Client: The target is ribosomal protein L13 from Clostridium, or possibly one domain of it: MSNDVNIILEKIKMSPKVRSGNDLIVVLSSNAVKLSTERFNEAVEYIWECKLVKILKVERRGIYIAKIYVDVTT

The starting design is a nanobody: QLQLVESGGGLVQAGGSLRLSCTASGSVRLWGWFRQGPGKEREFVASISRKTGLPNYADSVKGRFTISRDNAKNTLYLQMNSLKSEDTAVYYCAAVEDTDDDDPETHWGKGTRVTVSS

This is the structural model for those sequences.
């Protein structure tokens, strides 16, 4: 697990949580972390494929992932 | 200039299979497929990283579509199985050049049409 992955996971844990019905959601923009667009995208793709968090959807700029919506309900 | 040439589109019955190809004119570091159905916005289908080889899929195609690449031919593939009428769309190859730019532009192919008849 790369350092970039840990940066994103930690940022999710520290981010404001938004309630949507019974769900609790973190919205994380690539701009919210000190990673290049490519490093953010690669780390998010790893997180998503390995199911390290529940990603509900993403917003893209071209092919790059620019924003993720994470379900943190527990 | 990076050029992307798609092929393999066509008419297929629901439940059938089709394989799309995209050949790139230069080195890419991230590439994938998008599609645009009638009256809809272009949507992400699948991507694969050159560096990690890890694929990523839209939920609507998981388990049915497989993205892969042939580095020797500089070609990206999309194997589409269990096709549904809602998969009808123009499919676009998209890629980012393998350059030093921190925020490189996405390049797009002209598209290949897939029509799924029910």
């Amino acid at each position: 697990m790369s350092n970039d992955v840990n940066i994103i996971l930690e940022k999710i844990k520290m981010s404001p949580k938004v309630r949507s019905g019974n769900d609790l959601i973190v919205v994380l923009s690539s701009n919210a972390v000190k990673l290049s667009t490519e490093r953010f995208n690669e780390a998010v793709e790893y997180i998503w494929e390995c199911k390290l968090v529940k990603i509900l959807k993403v917003e893209r700029r071209g092919i790059y992932i620019a924003k993720i919506y994470v379900d943190v309900t527990t | 200039q990076l050029q992307l040439v798609e092929s393999g589109g066509g008419l297929v019955q629901a439940g059938g299979s089709l394989r799309l190809s995209c050949t790139a004119s230069g080195s890419v570091r991230l590439w994938g497929w998008f599609r645009q159905g009638p009256g809809k916005e272009r949507e992400f289908v699948a991507s694969i990283s050159r560096k990690t080889g890890l694929p990523n899929y839209a939920d609507s195609v998981k388990g049915r579509f497989t993205i892969s690449r042939d580095n020797a031919k500089n070609t990206l593939y999309l194997q589409m199985n269990s096709l549904k009428s809602e998969d009808t769309a123009v499919y676009y190859c998209a890629a980012v050049e393998d350059t030093d730019d921190d925020d490189p532009e996405t390049h797009w192919g002209k598209g290949t049409r897939v029509t799924v008849s029910s």

How does it sit on the target?

Consultant: Every structure and binding effect here is computed, not measured. Numbering runs sequentially along each chain, with no antibody scheme.

The binder's L30, F34, F44, V96, P104 and T106 gather around the target's stretch from R60 to Y64, where binder D103 forms a salt bridge with R61. Along a target helix, binder R29 pairs with E38, S47 hydrogen-bonds to E45, L54 rests on Y46, and N56 lies against E45 and W48. Each mutant is compared with the template, meaning the best binder so far.

Client: Would the T106F mutant outcompete the template for the target?

Consultant: No, it is predicted to lose by a wide margin. T106 fits against the target's G62 and I63 and hydrogen-bonds to the I63 backbone. Phenylalanine is bulkier and has no hydroxyl, which may be why no reliable pose emerges.

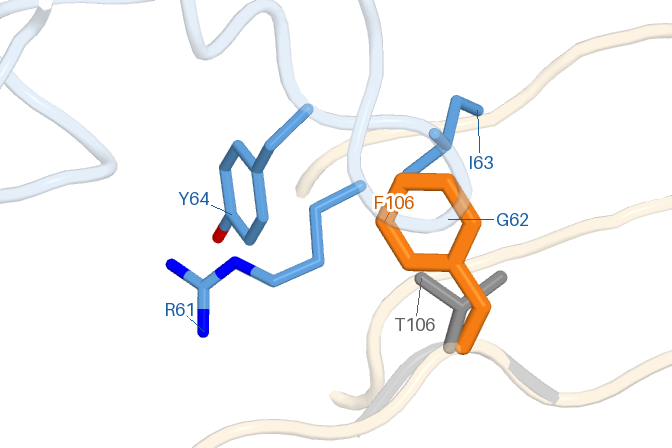
T106F, overlaid on the template's pose near target R61, G62, I63 and Y64, with the old side chain gray, the new one orange and target residues blue. In every panel, a dashed line is a polar contact in that particular model; the text counts only contacts that most of the models share.

Client: Can you tell me whether A94H makes this a weaker binder?

Consultant: Yes, a far weaker one, by prediction. A94 only grazes the target's I63, and with histidine the binder cannot be placed with confidence. There is probably no room for a ring.

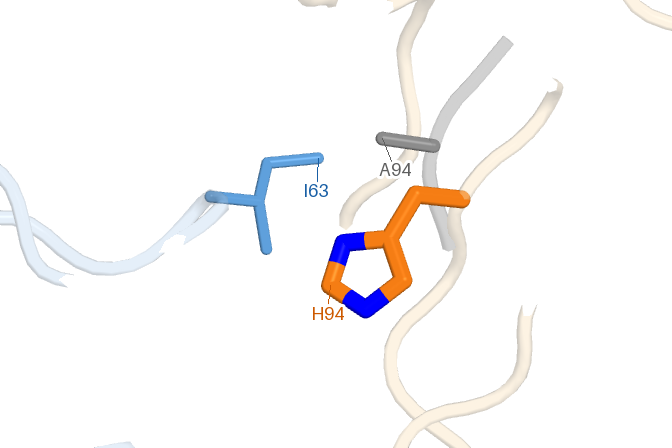
A94H beside target I63.

Client: Should N56T be considered a gain-of-binding mutation?

Consultant: No, predicted binding is about unchanged, so the template stays. Threonine keeps the contact with target W48 and gives up the one with E45, which seems to cost little.

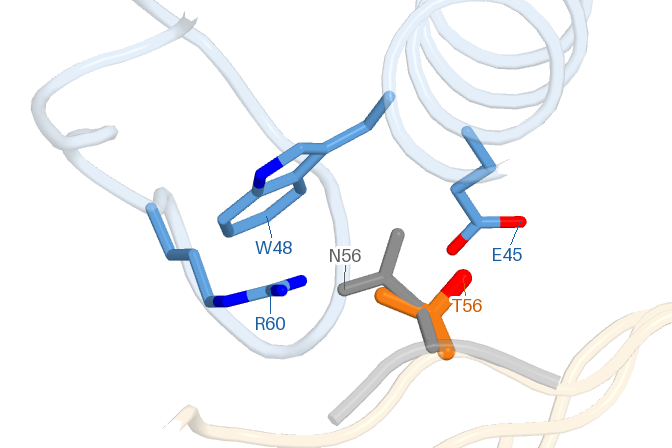
N56T with target E45, W48 and R60.

Client: Would the binder's K51H mutant beat the template?

Consultant: Plausibly not; they are modelled as evenly matched. Lysine just brushes target E42, whereas histidine settles against it, but the closer contact brings no evident benefit and is not kept.

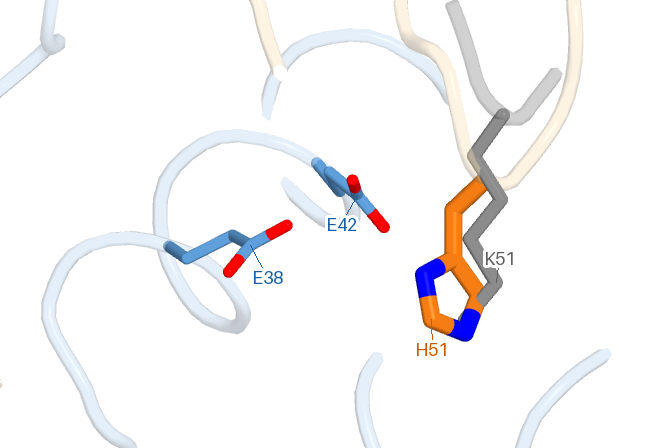
K51H near target E38 and E42.

Client: Does L54R weaken binding?

Consultant: No, predicted binding is stronger, in fact, and this mutant becomes the template. Leucine's packing on target Y46 goes, arginine only skims E42, and binder W108 now meets target G62. A positive charge may suit this acidic helix, though the direct contacts do not really explain the gain.

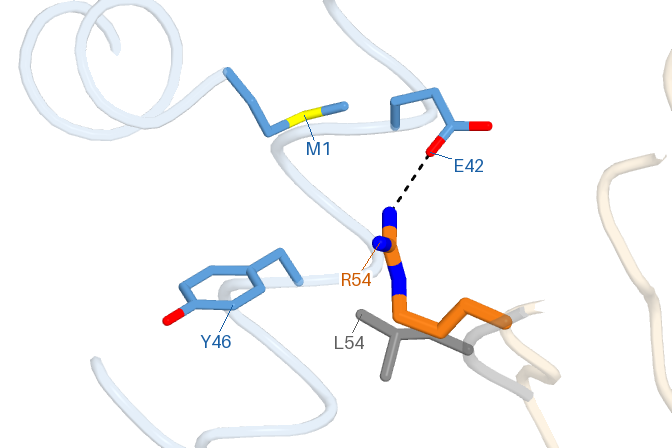
L54R with target M1, E42 and Y46.

Client: Does S47E count as a gain of binding?

Consultant: No, it is predicted to lose binding heavily. Serine's hydrogen bond to target E45 gives way to a complex with no dependable pose. Glutamate would presumably put one negative charge beside another.

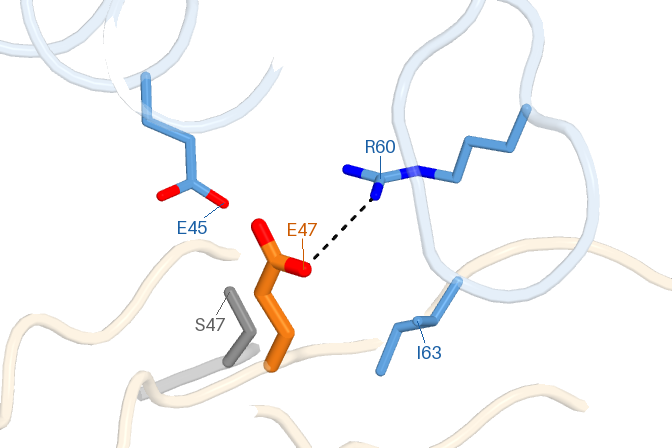
S47E among target E45, R60 and I63.

Client: Would S47M outcompete the template?

Consultant: No, it is expected to lose badly, again without a trustworthy pose. Methionine is uncharged, so repulsion cannot account for both results. Both replacements are longer than serine and lack the hydroxyl that bonds to target E45, which points to size or that lost bond.

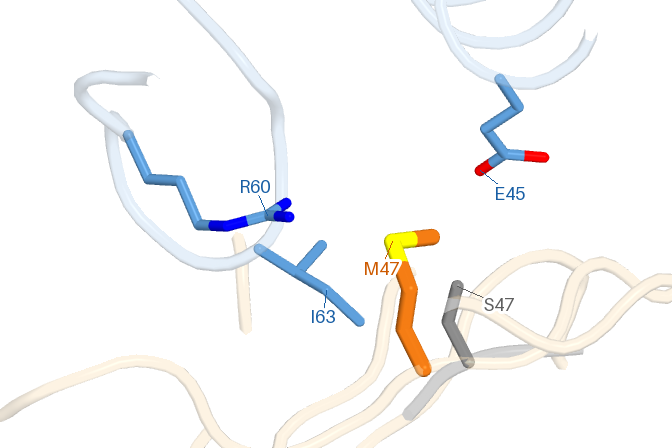
S47M among target E45, R60 and I63.

Client: Is the S49R mutant a weaker binder?

Consultant: Not weaker; it is predicted to be far stronger, and S49R joins L54R in the template. Serine hydrogen-bonds to target E42, while arginine lies along E42 and forms salt bridges with E38 and E45. Its long, positive side chain seems well suited to acids on successive helical turns. Elsewhere, binder R29 gains packing on target E38 and a hydrogen bond to Y64, and binder D103 meets target T37, although binder S47 loses its bond to E45.

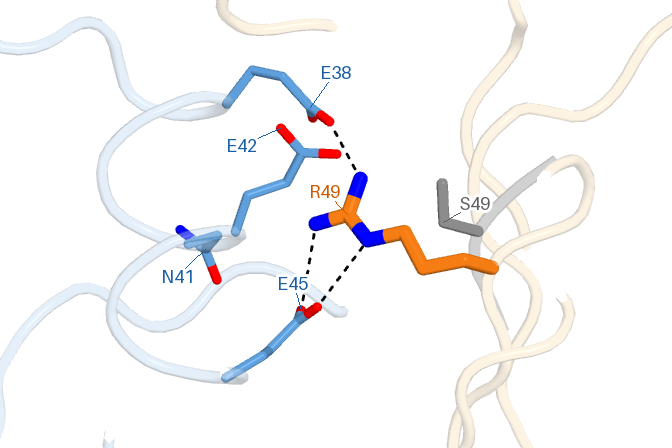
S49R facing target E38, N41, E42 and E45.

Client: Should R29E be considered a gain-of-binding mutation?

Consultant: No, it loses binding in the prediction. R29 has a salt bridge with target E38 and a hydrogen bond to Y64. Glutamate loses both and sits close to E38, where it is probably repelled. Binder D103 also leaves target T37.

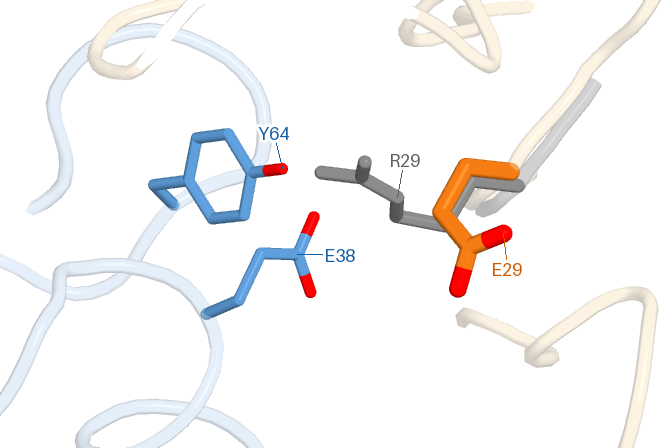
R29E with target E38 and Y64.

Client: Would G32L win against the template?

Consultant: No, it is predicted to fall far behind. G32 scarcely reaches target I63, and the leucine mutant has no convincing pose. Glycine may be valuable for the space it leaves.

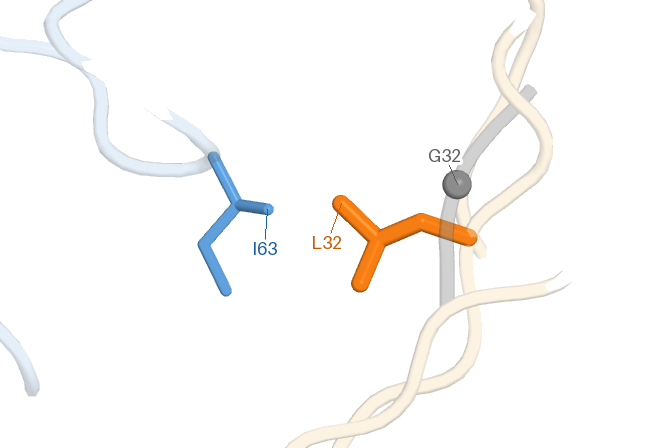
G32L beside target I63.

Client: I wonder whether R49E makes the binder weaker.

Consultant: Yes, it is computed to be weaker. Arginine's salt bridges to target E38 and E45 disappear, and glutamate finds no lasting contact, as might be expected of an acid among acids. Binder R29 also loses its bond to target Y64. New hydrogen bonds from binder N56 to target E45 and binder D103 to target T37 apparently do not compensate.

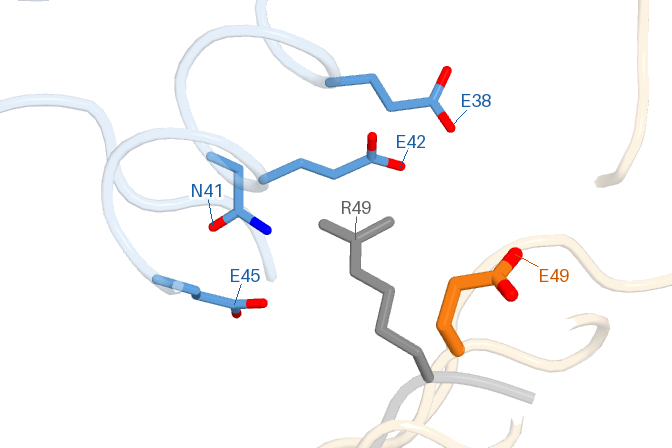
R49E facing target E38, N41, E42 and E45.

Client: Is P104S a gain-of-binding mutation?

Consultant: No, its predicted effect is neutral, and proline stays. P104 rests on target Y64, which serine hardly touches, so this particular packing appears dispensable.

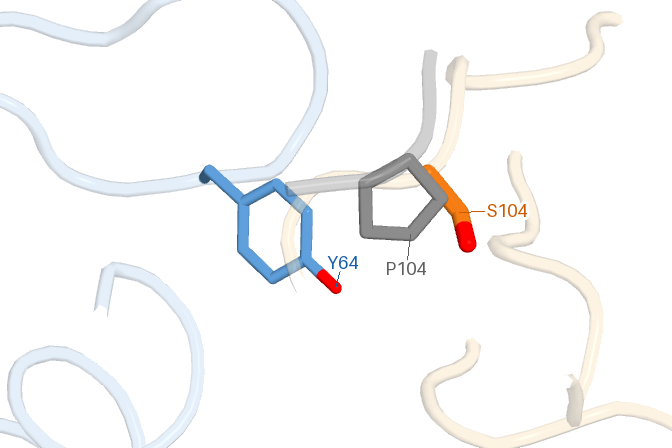
P104S beside target Y64.

Client: Would L30A outcompete the template?

Consultant: No, the prediction is a heavy loss. Leucine nestles against target I63 and Y64, while alanine only grazes I63. Binder S47 and V96 pick up contacts with I63, and binder K51 pairs with target E42. However, binder T106 loses its packing on I63, and binder R29 its bond to Y64. Leucine's hydrophobic bulk seems to hold this patch together.

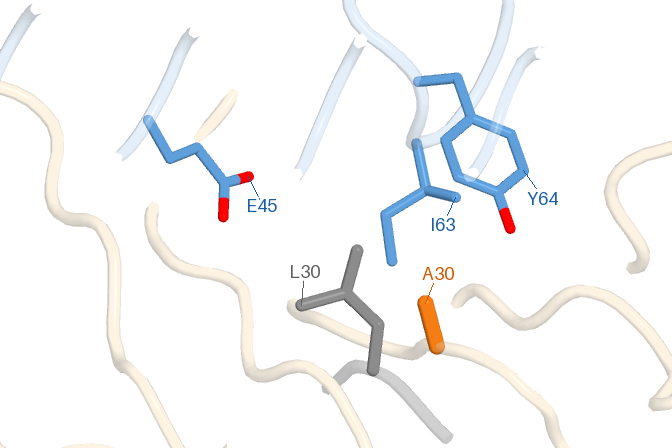
L30A with target E45, I63 and Y64.

Client: Does R49N make this a weaker binder?

Consultant: Yes, much weaker, as modelled. Asparagine hydrogen-bonds to target E38 and E42 but cannot form arginine's salt bridges. Binder R29, D103 and W108 also lose contacts with target Y64, T37 and G62, respectively. Arginine's charge and reach probably both matter, though charge alone would not explain why asparagine costs more than glutamate.

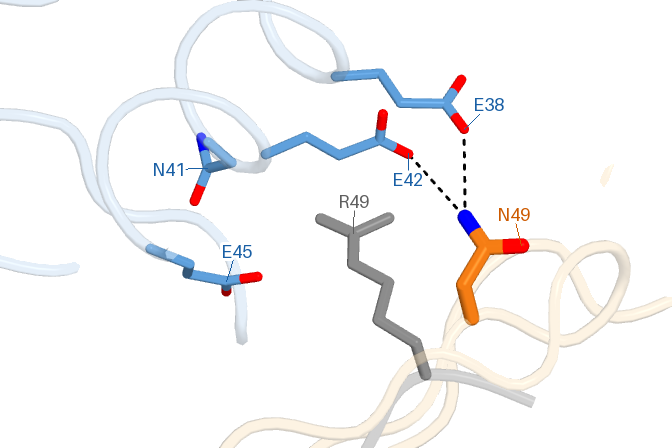
R49N facing target E38, N41, E42 and E45.

Client: Should R50S be considered a gain of binding?

Consultant: Yes, it is predicted to gain binding, and the template now carries S49R/R50S/L54R. Neither arginine nor serine holds a persistent contact with the target here, so the contacts leave the improvement unexplained.

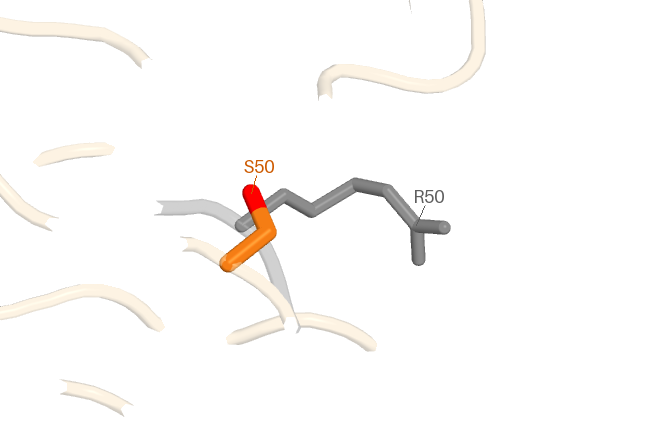
R50S, with no target residue near enough to draw.

Client: Would D102Y beat the template?

Consultant: No, it is expected to lose. D102 touches target S36, and its backbone hydrogen-bonds to that of target E38. Tyrosine keeps only the S36 contact, suggesting that the larger side chain shifts the loop. Binder R49 adds a salt bridge to target E42, but binder R29, N56 and D103 all lose contacts.

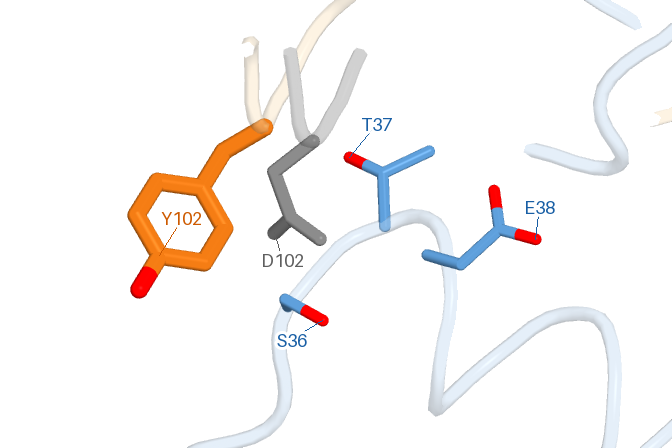
D102Y near target S36, T37 and E38.

Client: Does T106R weaken the binder?

Consultant: Yes, predicted binding is far weaker. Arginine lies against target I63 and Y64 but loses threonine's G62 contact and its hydrogen bond to the I63 backbone. Binder R29 and D102 lose hydrogen bonds too, although binder R54 gains a salt bridge with target E49. Together with T106F, this suggests that the site needs a small hydrogen-bonding residue.

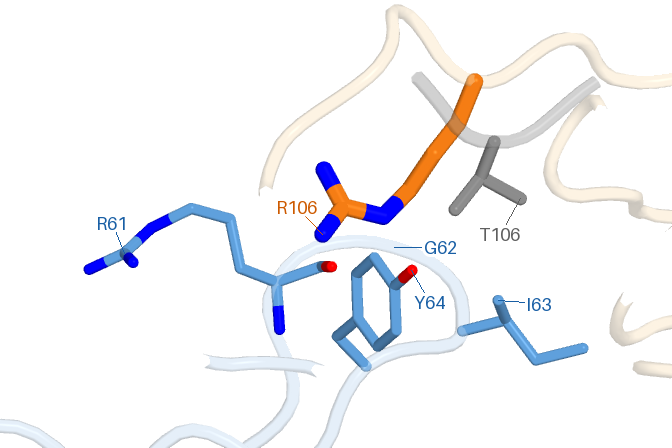
T106R near target R61, G62, I63 and Y64.

Client: On the current template, is G32L a gain-of-binding mutation?

Consultant: No, it again shows a large predicted loss. This time leucine presses on target I63, which glycine only brushes, but binder L30 loses its own contact there. Binder R29 loses its packing on target E38 and its bond to Y64, while new contacts form around target W48 and E49. The added bulk seems to push the binder into a poorer fit.

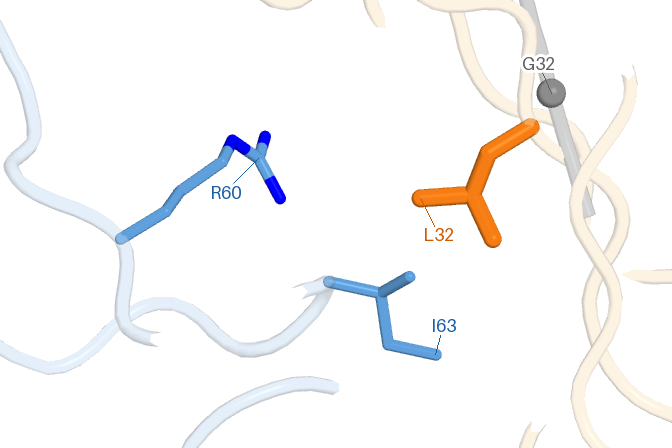
G32L with target R60 and I63.

Client: Which design comes out best overall?

Consultant: The S49R/R50S/L54R mutant, which has a confidently modelled interface and is predicted to bind far better than the start. Its sequence is: QLQLVESGGGLVQAGGSLRLSCTASGSVRLWGWFRQGPGKEREFVASIRSKTGRPNYADSVKGRFTISRDNAKNTLYLQMNSLKSEDTAVYYCAAVEDTDDDDPETHWGKGTRVTVSS

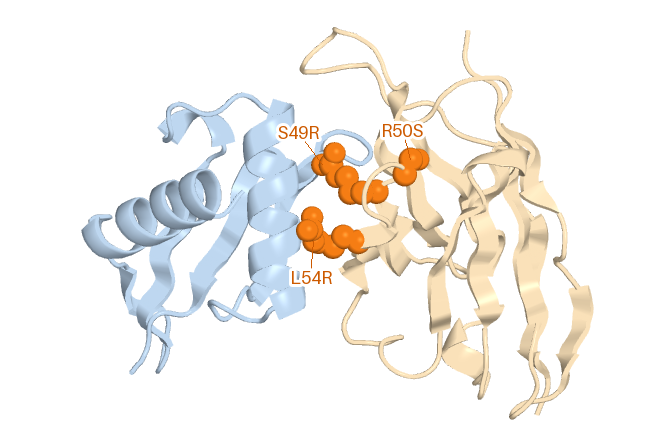
The final complex, with the target pale blue, the binder pale orange and the S49R/R50S/L54R side chains as orange spheres.

Client: What does this target want from a binder?

Consultant: The predictions favor long, positive side chains facing its acidic helix: binder R49 bridging target E38 and E45, and binder R29 pairing with E38. Arginine at binder position 54 and serine at 50 are favored too, for less clear reasons.

Around target I63 and Y64, they favor a close fit, with hydrophobic bulk at binder L30, a small hydroxyl-bearing side chain at T106, and little bulk at G32, S47 and A94. Binder D102 is worth keeping, probably for its backbone bond, while binder positions 51, 56 and 104 each tolerate the one replacement tried.

They argue against putting acids at binder positions 29, 47 or 49, shortening L30 or R49, and crowding the target's I63 with larger side chains.